Editing a nanobody against a CUB domain of human CSMD3

A tryptophan stood out on a strand of the target, a CUB domain from human CUB and sushi domain-containing protein 3. All three binding loops of the starting nanobody, CDR1 to CDR3, converged on its broad ring. Every structure and outcome here was computed, not measured, and real binding may differ.

Target sequence: CGGTMRGSSGIISSPSFPNEYHNNADCTWTIVAEPGDTISLIFTDFQMEEKYDYLEIEGSEPPTIWLSGMNIPPPIISNKNWLRLHFVTDSNHRYRGFSAPYQGS

Starting nanobody: QVQLVESGGGVVQPGRSLRLSCAASGFTVDDNIMGWYRQAPGKQRELVARIYPYGRYTNYADSVKGRFTISRDNSKNTMYLQMNSLKPEDTAVYYCAAALSDSGIYALNHWGQGTQVTVSS

A model of the two together, with the target as the first chain:
Amino acid sequence: CGGTMRGSSGIISSPSFPNEYHNNADCTWTIVAEPGDTISLIFTDFQMEEKYDYLEIEGSEPPTIWLSGMNIPPPIISNKNWLRLHFVTDSNHRYRGFSAPYQGS
Amino acid sequence: QVQLVESGGGVVQPGRSLRLSCAASGFTVDDNIMGWYRQAPGKQRELVARIYPYGRYTNYADSVKGRFTISRDNSKNTMYLQMNSLKPEDTAVYYCAAALSDSGIYALNHWGQGTQVTVSS
């Protein structure tokens, strides 16, 4: 799971989405847009065990944020031409995870 | 009111040890992402160590792995950084930080004042 995404748009989803994610997932995605562009990331689904499972996002303001829980987060807009997503889960409860279309502009 | 207060900094010789403390009030240390960051003169603030809720896992900067240990004592609502085998390059102001939820987003929104660590012969 993970990788570098260089297209102008796409979708990042947790492993096995729309089925439940794996215990002990550790996935890293890097979205890279054209220099001068920014990236919007909008969640269409979001479910994970709050405070036990996190989606860490770098490249926005604040520089690092963490998302967890059962509520769809607001859109994330980068202030750089890249975003990095790091999804880490434990071996406890599992949920559907997330799905997040992204678009460079 | 959320407060973070660092202590334990000082001047030490290379190879020695220090333990930093971050006393927290206004929230529970065990329930939140917390970390130690440092800033040397002329450099950007960098991650040193991070600890996740309930002690499940930790992250360390490569430069400190095997030498530094992050921990917490929930009975004292305090986070620690044990720094062993200190090197001159560890000289910096060390900050503790906490990521408390704001509308479902966690961000490092609370910082201490910092404590100076100087490693010199």

Numbering runs sequentially along each chain, not by an antibody scheme. Residues belong to the binder unless labelled as the target's, which matters because both chains had a Y52 and a Y54.

The first variant combined I33P and A107S. I33, in CDR1, lay against target Y54 and the central tryptophan, target W66, while A107, in CDR3, touched target P62. The variant ranked far worse than the start and had no reliably modelled pose. Proline may have distorted the backbone, but the two edits could not be separated.

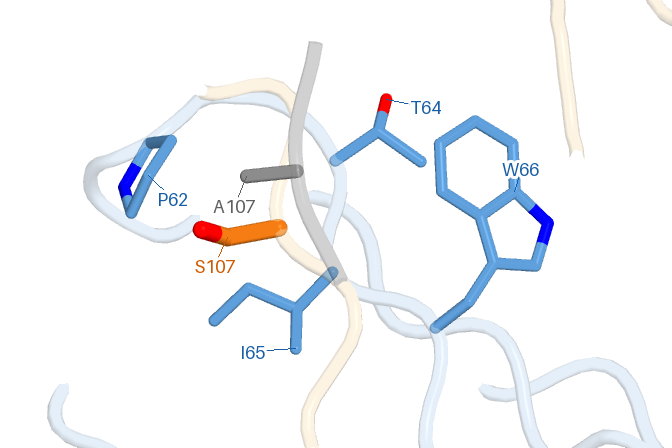
A107S beside target P62, T64 and W66, with the old side chain gray, the new one orange and target residues blue. In every panel, a dashed line is a polar contact in that particular model; the discussion ignores those that don't recur across predictions.

Next, I33P was paired with I105L in CDR3, where isoleucine rested on target L67 and P74. The modelled interface deteriorated sharply. P33 kept its aromatic neighbours, but the binder shifted, L105 met target P73, and hydrogen bonds to target K51 and W66 gave way to others. Two poor results cast suspicion on proline without isolating it.

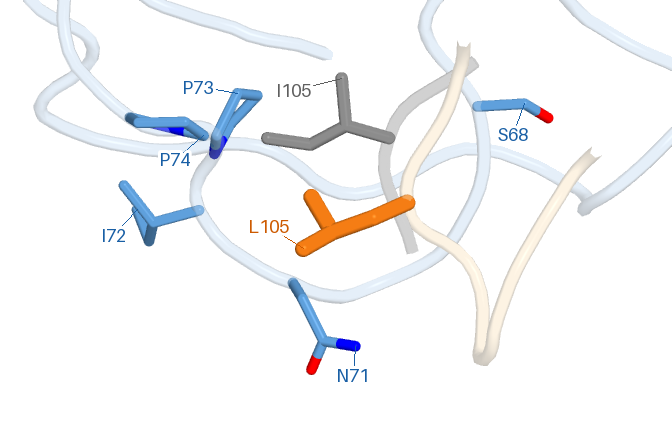
I105L near target P73 and P74, with the old binder overlaid on the new pose.

I33A, R56K and Y106F came together. I33 contacted target Y54 and W66, and R56, in CDR2, hydrogen-bonded to the backbone of target Y52. Y106, in CDR3, touched target K51, Y54 and W66 and hydrogen-bonded to target E50. The set was predicted to be strongly deleterious, and no dependable pose emerged. Shrinking I33 and removing the Y106 hydroxyl may both have contributed.

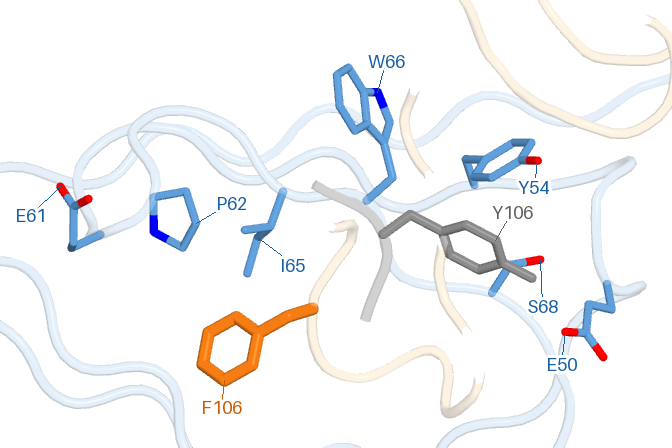
Y106F among target E50, Y54 and W66, overlaid on the earlier pose.

Within CDR2, Y52W accompanied R56K. Binder Y52 leaned on target Y54 and hydrogen-bonded to target W66, while R56 bonded to the target Y52 backbone. This variant underperformed in silico. Both replacements still touched the target, but neither kept its hydrogen bond, a loss that new contacts from Y57 to target T89 and D90 apparently did not repay.

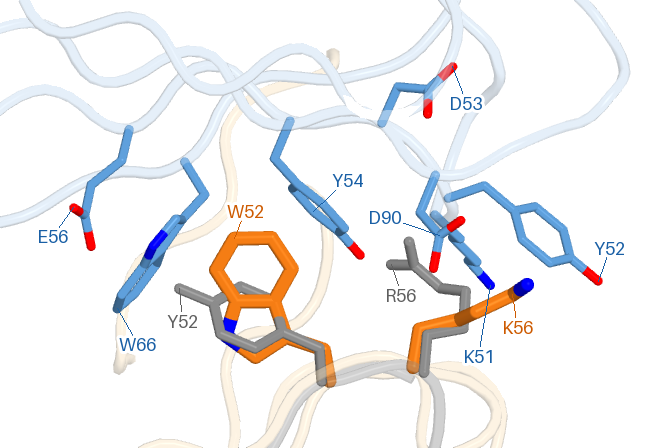
Y52W and R56K with target Y52, Y54, W66 and D90.

Another variant carried R50K, Y106D and A107L. R50, in CDR2, formed a salt bridge with target E56 and, like Y106, lay against target W66, while A107 met target P62. The edits were predicted to destabilize the complex greatly, leaving its arrangement uncertain. Exchanging an aromatic ring for a negative charge near target E50 was one plausible cause.

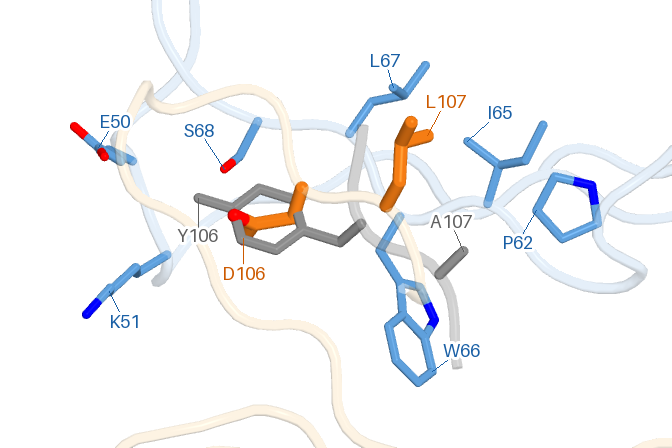
Y106D and A107L near target E50, P62 and W66.

V29I, S101D and I105Y followed. V29 in CDR1 and S101 in CDR3 had no consistent partners, whereas I105 touched target L67 and P74. The variant outperformed the start in silico and replaced it as the working design. Y105 additionally reached target I65, and D101 formed a salt bridge with target K51, despite the like charge of nearby target E50. S103 gained a backbone hydrogen bond to target N71, while Y106 let go of target E50 and K51. Fuller hydrophobic coverage and the new charge pair probably helped, in unknown shares.

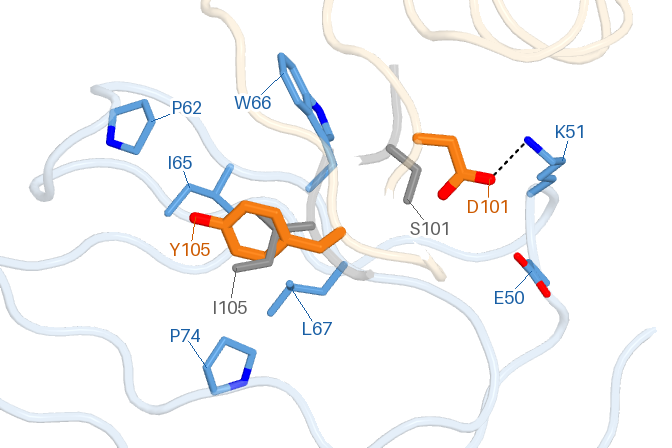
I105Y and S101D with target E50, K51, I65, L67 and P74.

S103G and Y105L then altered the serine bonded to target N71 and the tyrosine covering target I65, L67 and P74. The pair ranked worse than the working design. Leucine reached the same residues, but G103 made no lasting contact. A more flexible loop or a smaller hydrophobic cover could have been responsible.

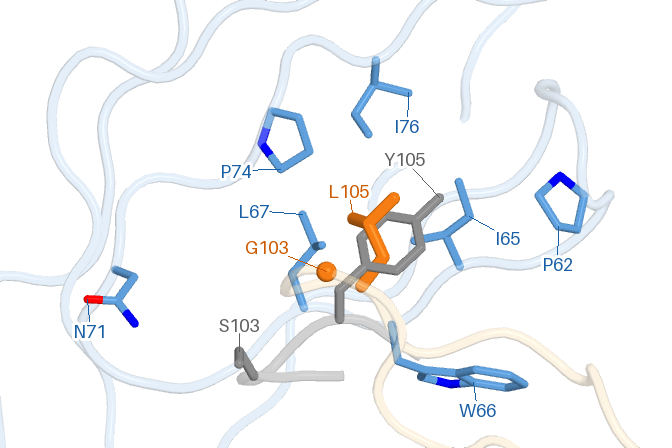
S103G and Y105L near target I65, L67, N71 and P74.

D31N, S103N and N109M spanned CDR1 and CDR3. D31 and S103 made backbone hydrogen bonds to target K51 and N71 respectively, and N109 rested on target P62. The combination ranked far worse. The binder could not be placed with confidence, so contacts offered no explanation.

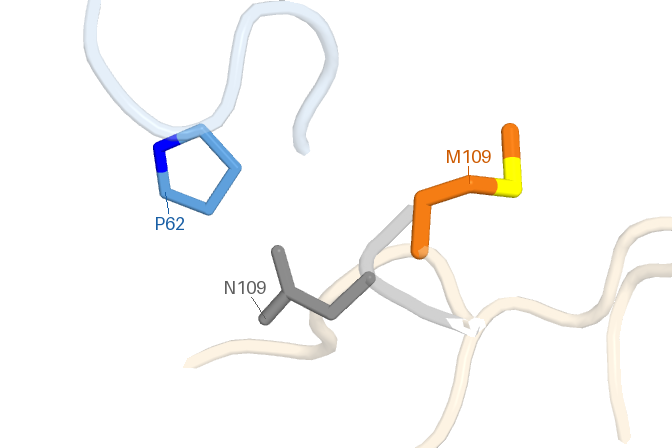
N109M beside target P62, overlaid on the earlier pose.

D31Y and D101S replaced two aspartates that engaged target K51, through a backbone hydrogen bond and a salt bridge respectively. The change was predicted to be deleterious. Y31 preserved the backbone bond, and S101 and Y106 hydrogen-bonded to target E50, but the salt bridge was gone. This suggested that negative charge near the lysine was worth more than those new bonds.

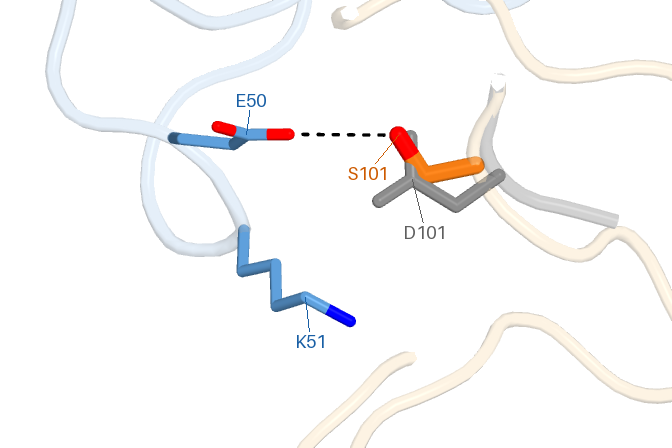
D101S beside target E50 and K51.

D31S was tried with L108H. D31 had its backbone bond to target K51, while L108, in CDR3, pressed against target W66 and paired backbones with target T64. The modelled interface deteriorated severely. S31 kept its bond and H108 still touched the tryptophan, but the pairing with target T64 vanished. The more polar histidine probably sat poorly against this strand, although losing the D31 charge may also have mattered.

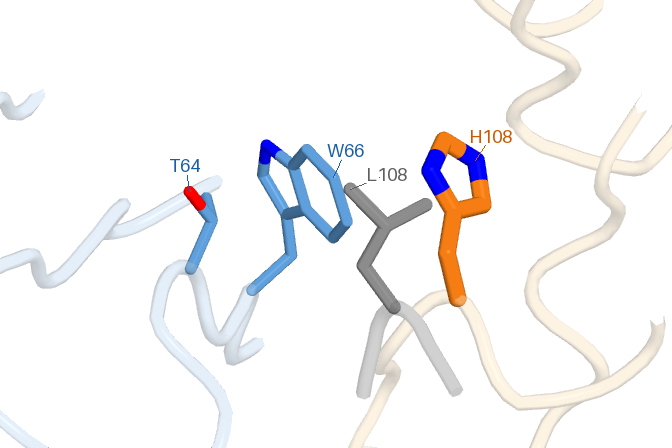
L108H beside target T64 and W66.

Y54G, S103L and Y105L changed a CDR2 tyrosine lying on target K51, the serine bonded to target N71, and the ring over target I65, L67 and P74. The variant underperformed by a wide margin in silico. G54 and L103 had no stable partners, L105 retained only target L67, and D31 lost its bond to target K51. Thinner packing in two loops at once was the likely cost.

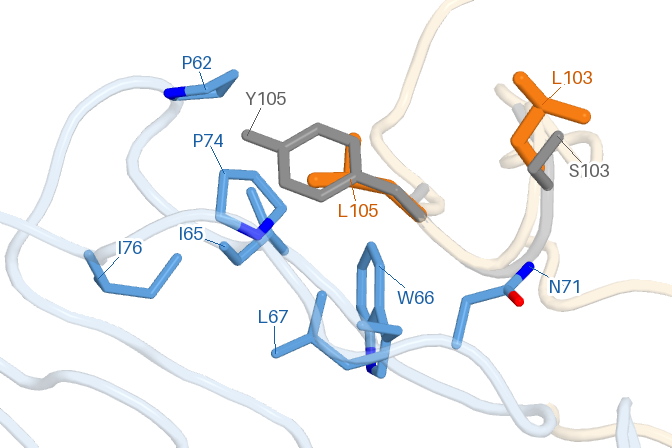
S103L and Y105L with target I65, L67, N71 and P74.

Y54G also appeared with D101F and A107P. Binder Y54 and D101 both engaged target K51, and A107 touched target P62. This set ranked worse. P107 kept its contact and F101 lay against target E50 and K51, but the salt bridge, the tyrosine's packing and the backbone bonds of D31 and S103 disappeared. Poorer support for the lysine again seemed a reasonable explanation.

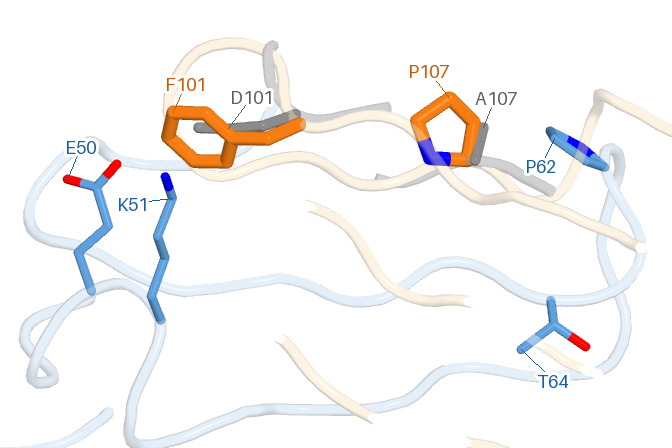
D101F and A107P near target E50, K51 and P62.

R56Y and G104L came next. In the working design, R56 touched target Y52 and formed a salt bridge with target D90, while G104, in CDR3, paired backbones with target S68. The edits were predicted to destabilize the complex. Y56 spread over target Y52, V88, T89 and D90, and L104 reached target P74, but the bridge to target D90 and the bonds to target S68 and N71 were lost. Added packing apparently could not replace those polar links.

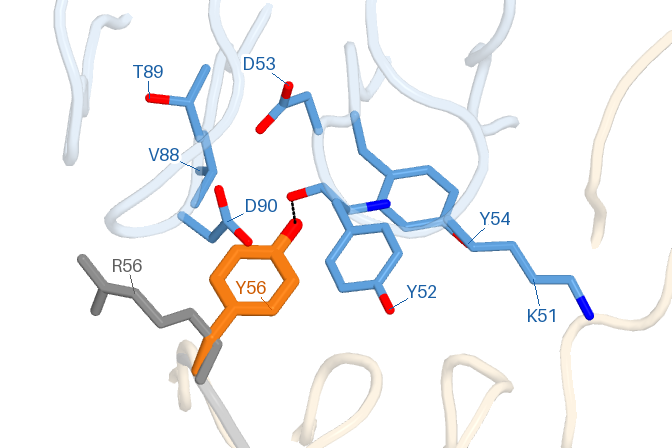
R56Y among target Y52, V88, T89 and D90, with the old binder overlaid on the new pose.

T58I and N109D involved a CDR2 threonine with no regular target contact and the asparagine resting on target P62. The modelled interface improved, and both edits entered the working design. D109 only grazed the proline, and R56 gained a hydrogen bond to the target D90 backbone. The edited residues' own contacts did not explain the gain, which may have been indirect.

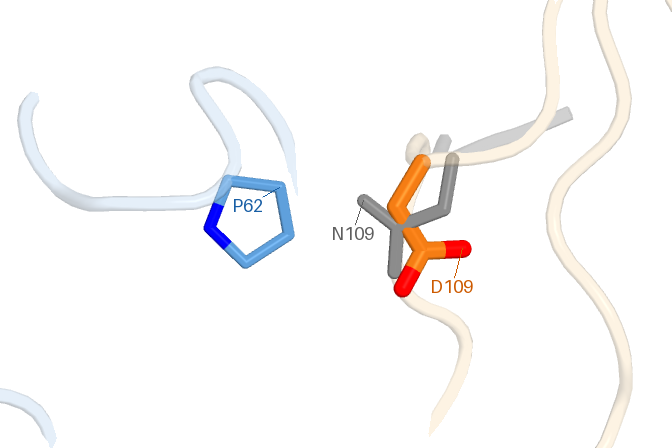
N109D beside target P62.

R50V, Y52L and R56H all fell in CDR2. The arginines formed salt bridges with target E56 and D90, and binder Y52 lay on target Y54 and W66, hydrogen-bonding to the latter. The variant underperformed in silico. All three replacements still touched the target, but both bridges and that hydrogen bond were missing, which probably outweighed new contacts such as Y57 with target H86.

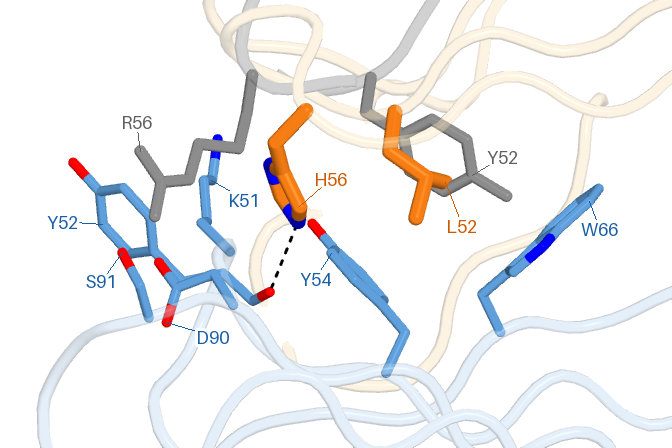
Y52L and R56H with target Y52, Y54, W66 and D90.

Y57R was made alone. This CDR2 tyrosine touched target Y54 and D90 and hydrogen-bonded to the backbones of target Y52 and D90. The edit was predicted to be beneficial and was kept. R57 retained the bond to target Y52 and lay against target V88. The contacts alone gave no clear reason, though a positive charge may have suited the acidic surroundings near target D90.

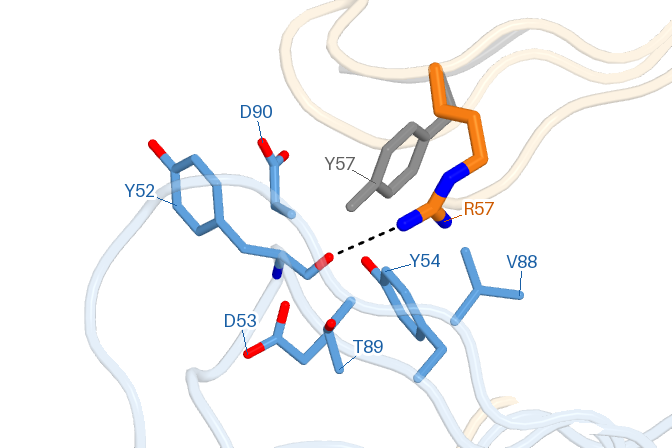
Y57R among target Y52, Y54, V88 and D90.

That variant was the best overall. It carried V29I, Y57R, T58I, S101D, I105Y and N109D, ranked far better than the start, and had a confidently predicted interface.

Final nanobody: QVQLVESGGGVVQPGRSLRLSCAASGFTIDDNIMGWYRQAPGKQRELVARIYPYGRRINYADSVKGRFTISRDNSKNTMYLQMNSLKPEDTAVYYCAAALDDSGYYALDHWGQGTQVTVSS

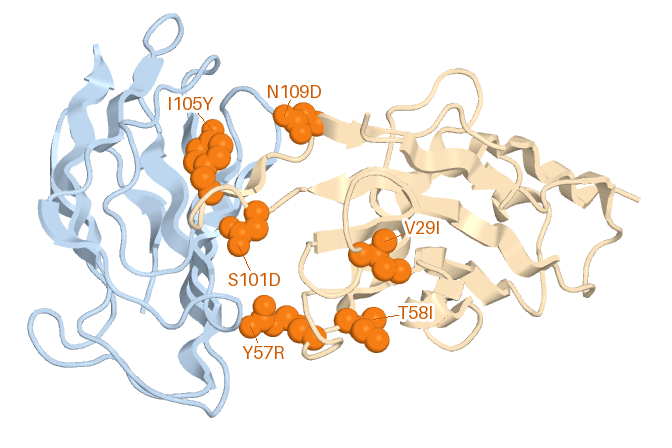
The whole final complex, with the target pale blue, the binder pale orange and side chains that differ from the start as orange spheres.

Taken together, the predictions favored a hydrophobic and aromatic enclosure for target W66 and Y54, built from binder I33, Y52, Y106 and L108. They also favored a CDR3 whose backbone paired with target S68, W66 and T64 through G104, Y106 and L108, with a large ring at position 105 covering target I65, L67 and P74. Around this core, the preferred designs matched charges: R50 with target E56, R56 with target D90, and D101 with target K51, which D31 and binder Y54 also engaged. Arginine at position 57 was the only edit whose predicted benefit was isolated.

The predictions disfavored variants with proline or alanine at binder position 33, glycine at 54, leucine at 104 or 105, histidine at 108, or a replacement for Y106, although each of these came with other edits. Above all, they argued against trading salt bridges or backbone pairing for extra packing.